# Antibody Fv variants against chorismate mutase

The starting design was an antibody Fv seated on helices and neighbouring loops of a chorismate mutase from Actinomycetota.

Target sequence: MPLVVRALRGATTIEEDVPEHIGERVAALVEAMFERNGLGPDDVVSMLFSATPDIHSTFPATVARLALGLEDVPLMNCQELDIAGALPRCIRVMAHVHTERARRDLRHVFLEGASVLRPDLAQR

Starting design: VH: QVQLVQSGAEVKKPGSSVKVSCKASGYTFADDIISWVRQAPGQGLEYLGYILPSVDFINYNEKFKGRVTITADKSTSTAYMELSSLRSEDTAVYYCARYNLPDPNPSPMDVWGQGTMVTVSS VL: DVVMTQSPLSLPVTLGQPASISCRSSQSVSLSSSSSYLNWFQQRPGQSPRRLIYKASNRASGVPDRFSGSGSGTDFTLKISRVEAEDVGVYYCMQRKGFSYTFGQGTKLEIK

Backbone model:
């Protein structure tokens, strides 16, 4: 299979708006995204992190970098849309990765309270 | 070229506090972690915490949480570590060390200060 | 917490002979199969520690090639191919997975 660029999605929620807890939850999310897809940091083209407006204490990308040592990975933070009724205290990740996997074979990761976003994927 | 210069030795009484400074030169202070490590006489190295000044992210070793405060002054390129409620077992050499996040080959603790001896005695 | 255990704690070595120091962690300190958060430091008598090895196997700038690191997961080794007099000191492994930075107990290398 040729090595191509694909998008890989992840999401998690937090219980406390404190930097160390955010880092632990985001680190667990990114580790699962790597492990379930046979990826390492060198396979990543970029990672975008979004946070819902109720998260104020730190930058999710920064604490993920510190927790996992992602010093060479391009990272960016974005604000998530503030939509009434949307899942609160949620951090989402979009990673563009080099992979030989077909689009359908990528394992997107939804942890903690974020499993409600894709109940069809939470069983995998 | 890259240097971390620490404040001088201190003698303190139990129950007091100490604040050690670490002045950086030769690089962009705000962009790197400054870590704090101590070494009691005849003992190994013990991590205390770190700060990333650009975003004011601070991590503390849980063993010291509540007694240690780490801060930075970007205008003077100086990090500080304050340890309160001192006990005799806090007698140690306290080191600051730089961890370079923007370096494509980063490693923790890549430049160390000269150390600051803190003695706690009654 | 990740516990780092070094062996041996005391290492007398004859000049010119090889030396080997083991470091074992209580949990994996790797991000993936190819990336490890394991560092080695040297502290000569009366000096601050200095970096020897980062990411398990990469020599820091200015470190002689007689020093090498290896290992992954939970088991790591520092080797000195031919010990010189200047190698006397204490050697520490250190992990930095997540926010839980921890050092091993140290291995004191002495010339016998």

Binder residues carry H: or L: for the heavy or light chain, target residues have no prefix, and numbering is sequential along each chain. All structures and changes in binding were computed, not measured.

H:F57 and L:F99 both lay against V63 and L66 on a target helix, with H:I33 also reaching L66. Alongside them, L:G98 and L:Y37 hydrogen-bonded to the backbone of A67 and L68, respectively. In the following loop, E71 took a hydrogen bond from H:Y99 and a salt bridge from L:R96.

## 1. L:S35Y

Put simply, L:S35Y was predicted to make the binder stick more tightly. The serine in CDR-L1 had no lasting contact with the target, whereas tyrosine reached P41. Aromatic rings sit well against proline, which probably explained the gain. The mutation was carried forward.

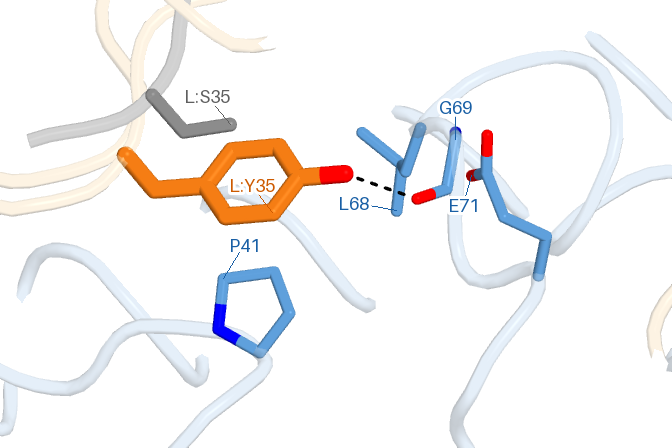
L:S35Y near P41, L68, G69 and E71, with the old side chain gray, the new one orange and target residues blue. The close-ups each come from a single predicted structure, whose polar contacts are dashed; the text goes by what most predictions agree on, which may be fewer bonds.

## 2. H:F57M, H:P106L and L:S32N

The computed verdict on H:F57M, H:P106L and L:S32N was greatly reduced binding, and they were dropped. Beforehand, H:F57 in CDR-H2 covered P19, V63 and L66, H:P106 had no stable partner, and L:S32 grazed L39 and G40. The variant could not be placed reliably, so its contacts were unknown, and no single mutation could be blamed.

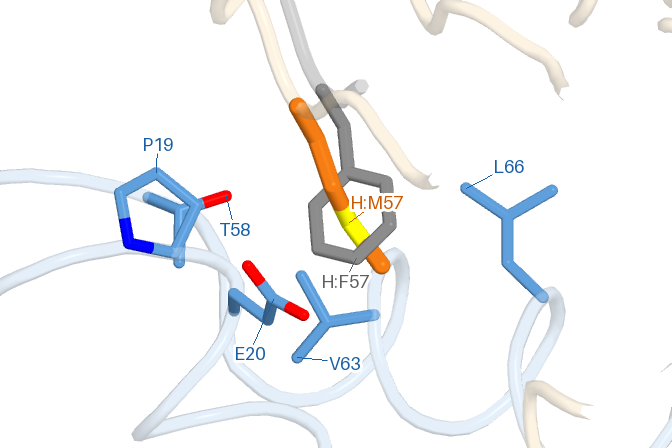
H:F57M beside P19, V63 and L66.

## 3. H:F57I, L:Y37F and L:K97M

Together, H:F57I, L:Y37F and L:K97M sharply weakened predicted binding and were not kept. They removed the ring lying on P19, V63 and L66, the hydroxyl bonded to the L68 backbone, and the charge paired with E31. Any of these losses could have mattered, and no dependable model of the complex emerged.

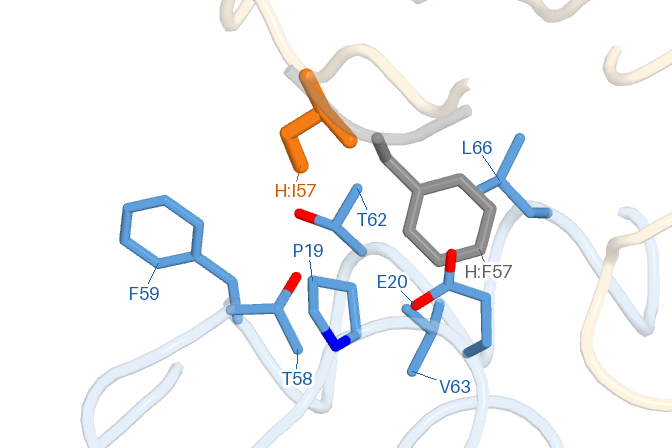
H:F57I among P19, F59, T62, V63 and L66.

## 4. H:F57Y

Variant H:F57Y gave a large loss of predicted affinity and was discarded. Tyrosine added only a hydroxyl to the ring that met P19, V63 and L66. That nonpolar patch may have accommodated the polar group poorly, although the variant's position on the target was too uncertain to show this.

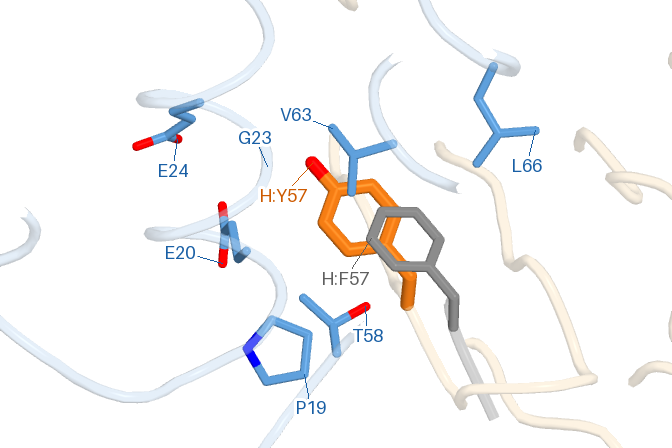
H:F57Y with P19, E20, V63 and L66.

## 5. L:K97H

The binder with L:K97H was expected to bind less avidly than the best design so far, so lysine stayed. This CDR-L3 residue had formed a salt bridge with E31. Histidine, shorter and mostly neutral, was probably a poorer partner for the acid, but its contacts could not be modelled with confidence.

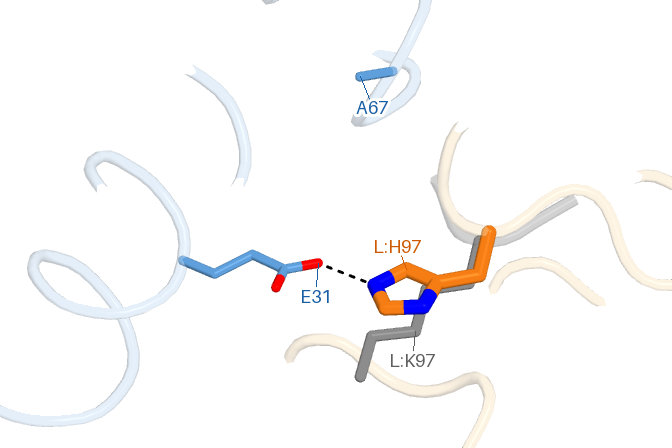
L:K97H near E31 and A67.

## 6. H:V55I, H:P102Y and L:Y37L

In short, H:V55I, H:P102Y and L:Y37L made the modelled binder stick far more tightly, and all three were carried forward. In CDR-H2, the larger isoleucine kept valine's contact with F59 and added T62. In CDR-H3, proline had brushed E71 and D72, while tyrosine found no steady partner. In CDR-L1, leucine still rested on L68 but gave up tyrosine's hydrogen bond to its backbone.

Elsewhere, L:L31 traded F34 for L68, L:Y35 gained a hydrogen bond to D72, and L:F99 reached E20. The interface may have settled into a closer fit, but the credit could not be divided among the mutations.

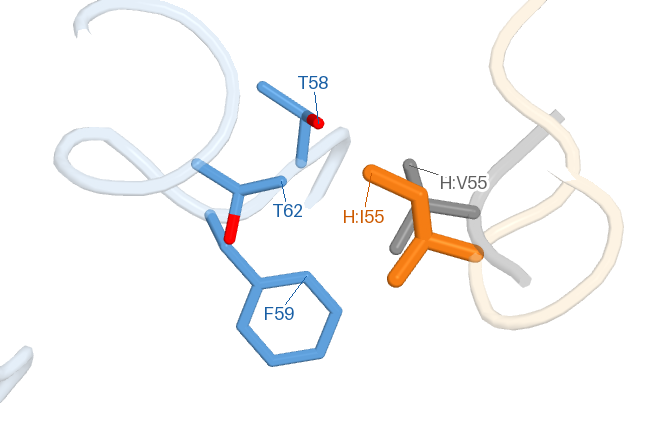
H:V55I beside T58, F59 and T62.

## 7. H:F57I

For H:F57I alone, the predicted verdict was much reduced binding, and it was rejected. Phenylalanine had spanned P19, V63 and L66, whereas isoleucine held only L66. L:F99 also lost E20. The smaller, branched side chain apparently could not cover the patch as the flat ring had.

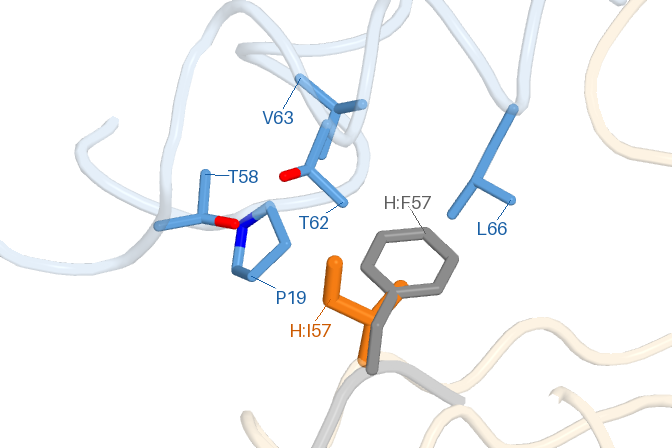
H:F57I with P19, T62, V63 and L66.

## 8. L:R96E

L:R96E weakened modelled binding and was set aside. The CDR-L3 arginine had hydrogen-bonded to the L66 backbone and formed a salt bridge with E71. Glutamate lost both and put a negative charge beside E71, where it was probably repelled. L:K55 switched its salt bridge from D72 to E71, evidently without making up the difference.

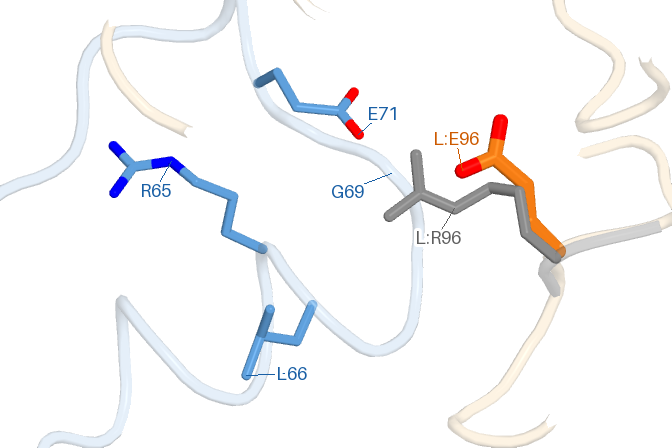
L:R96E near R65, L66, G69 and E71.

## 9. H:I55Y

Variant H:I55Y lost predicted affinity, so isoleucine remained. Tyrosine touched F59 and T62 just as isoleucine had, but H:I33 came away from L66, and L:K55 replaced L:R96 as the salt-bridge partner of E71. The bulkier ring may have shifted the binder enough to disturb these other contacts.

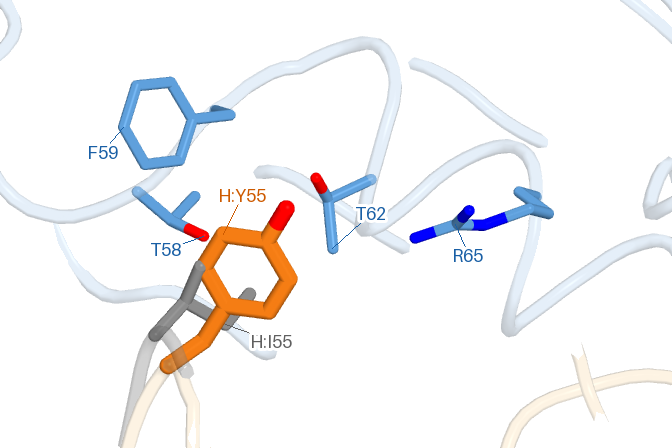
H:I55Y beside T58, F59, T62 and R65.

## 10. H:F57Y, L:S32T and L:S34N

With H:F57Y, L:S32T and L:S34N, the binder was predicted to bind far less avidly than the best design so far, and none was retained. Tyrosine still covered P19, V63 and L66. L:T32 skimmed L39 and G40 but no longer P41, and L:N34 lost serine's faint contact with D42. The hydrogen bond from L:Y35 to D72 and the contact of L:F99 with E20 also went. Design 4 made H:F57Y the likeliest cause, without clearing the other two.

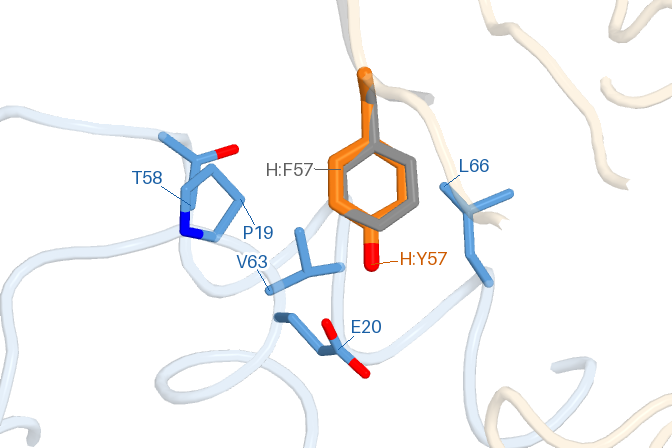
H:F57Y among P19, T58, V63 and L66.

## 11. L:K55N

Put plainly, L:K55N loosened the binder's predicted hold, and it was not adopted. The CDR-L2 lysine had paired with D72, while the shorter, neutral asparagine made no lasting contact. H:L101 gained R65, but L:Y35 lost its hydrogen bond to D72. Taking two partners from that aspartate probably accounted for the decline.

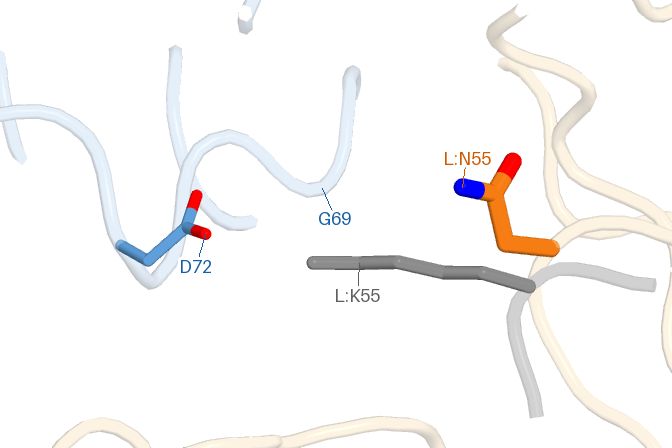
L:K55N near G69 and D72.

## 12. H:F57L

The modelled verdict on H:F57L was severely reduced binding, so phenylalanine stayed. Leucine reached the same P19, V63 and L66, yet L:Y35 lost its hydrogen bond to D72 and L:F99 parted from E20. Taken with the isoleucine and tyrosine results, this suggested that the site needed both the ring's shape and its wholly nonpolar edge.

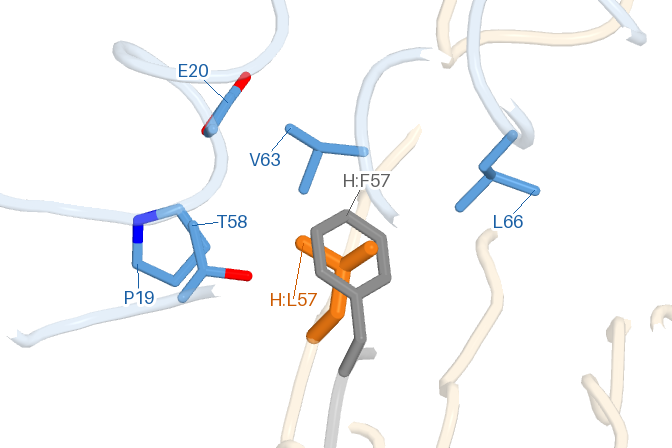
H:F57L with P19, E20, V63 and L66.

## 13. L:Y35N

L:Y35N weakened computed binding and was dropped. In the best design so far, the tyrosine lay against P41 and D42 and hydrogen-bonded to D72 and the G69 backbone. Asparagine kept only P41, presumably being too short to bridge these parts of the target. Elsewhere, H:L101 gained R65 and L:F99 lost E20.

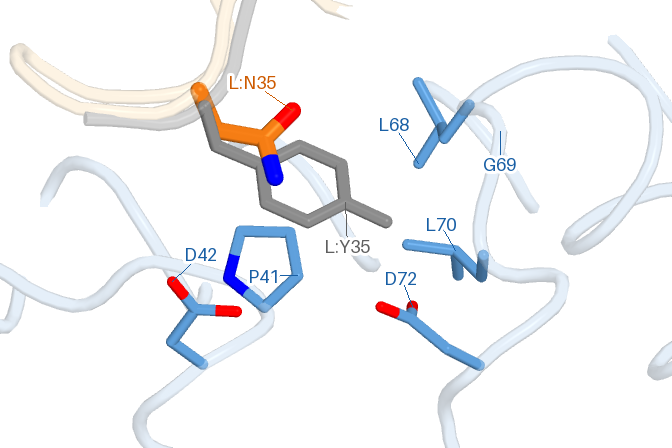
L:Y35N beside P41, D42, G69 and D72.

## 14. H:L101V

Variant H:L101V came out about level in predicted affinity and was not carried forward. Leucine and valine alike only grazed R65 and E71 from CDR-H3, so shortening the side chain probably sacrificed little. L:L31 regained F34 with no evident net benefit.

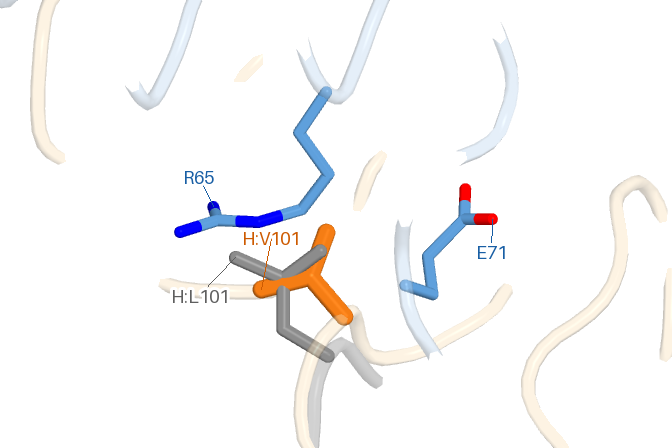
H:L101V near R65 and E71.

## 15. L:G98F

The binder with L:G98F was expected to bind much less avidly than the best design so far, and glycine was kept. Its backbone had hydrogen-bonded to that of A67, whereas phenylalanine scarcely met A67. A large side chain probably prevented CDR-L3 from approaching closely. L:F99 also lost E20, and new contacts from H:L101 to R65 and L66 and from H:Y102 to R65 did not compensate.

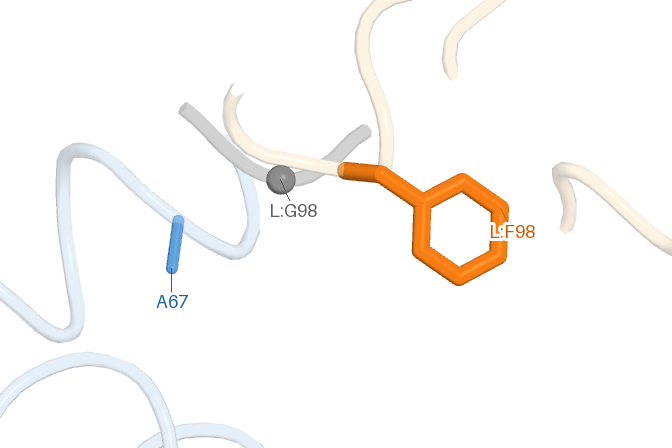
L:G98F beside A67.

## 16. H:P106S

Simply put, H:P106S tightened the binder's predicted hold, and it was kept. Proline had rested against E71, which serine only brushed, so the direct contact did not explain the gain. However, H:L101 now lay against R65 and L66, and H:Y102 against R65. Removing a rigid proline may have let CDR-H3 settle onto that helix.

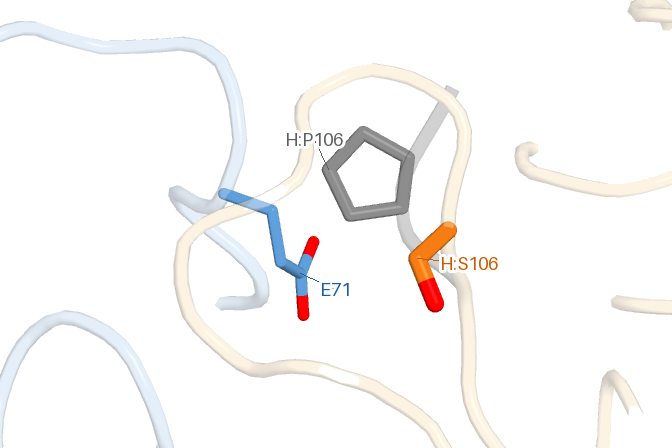
H:P106S next to E71.

## The resulting binder

Design 16 was the best overall, carrying H:V55I, H:P102Y, H:P106S, L:S35Y and L:Y37L. Its predicted binding was far better than the starting design's, and its interface was modelled with confidence.

Final sequence: VH: QVQLVQSGAEVKKPGSSVKVSCKASGYTFADDIISWVRQAPGQGLEYLGYILPSIDFINYNEKFKGRVTITADKSTSTAYMELSSLRSEDTAVYYCARYNLYDPNSSPMDVWGQGTMVTVSS VL: DVVMTQSPLSLPVTLGQPASISCRSSQSVSLSSSYSLLNWFQQRPGQSPRRLIYKASNRASGVPDRFSGSGSGTDFTLKISRVEAEDVGVYYCMQRKGFSYTFGQGTKLEIK

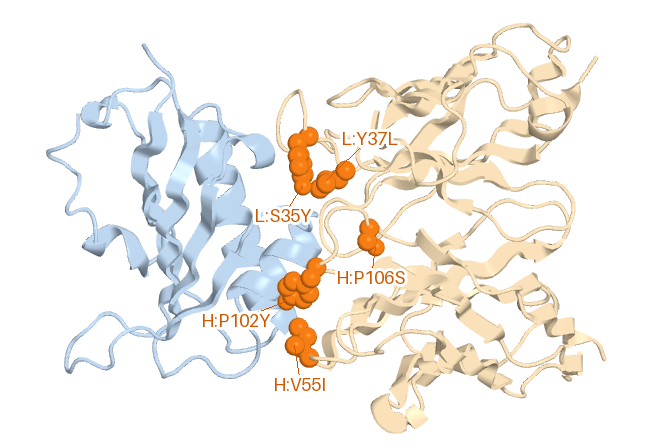
The whole final complex, with the target pale blue, the binder pale orange and side chains that differ from the start as orange spheres.

## What this target wanted from a binder

On the nonpolar patch of P19, V63 and L66, the predictions strongly favored phenylalanine at H:57, where isoleucine, leucine and tyrosine each fared far worse alone. Nearby, they preferred isoleucine to bulky tyrosine at H:55, against F59 and T62, and glycine to phenylalanine at L:98, against the backbone of A67.

The target's acids were best met by positive side chains: L:R96 at E71, L:K55 at D72 and, with less structural support, L:K97 at E31. Tyrosine suited L:35, where it could both lie on P41 and hydrogen-bond to G69 and D72. In CDR-H3, serine was favored over proline at H:106, while H:101 accepted leucine or valine.

The predictions argued against replacing H:F57, adding bulk at L:98 or an aromatic ring at H:55, shortening L:Y35, and removing or reversing the positive charges that faced the target's acids.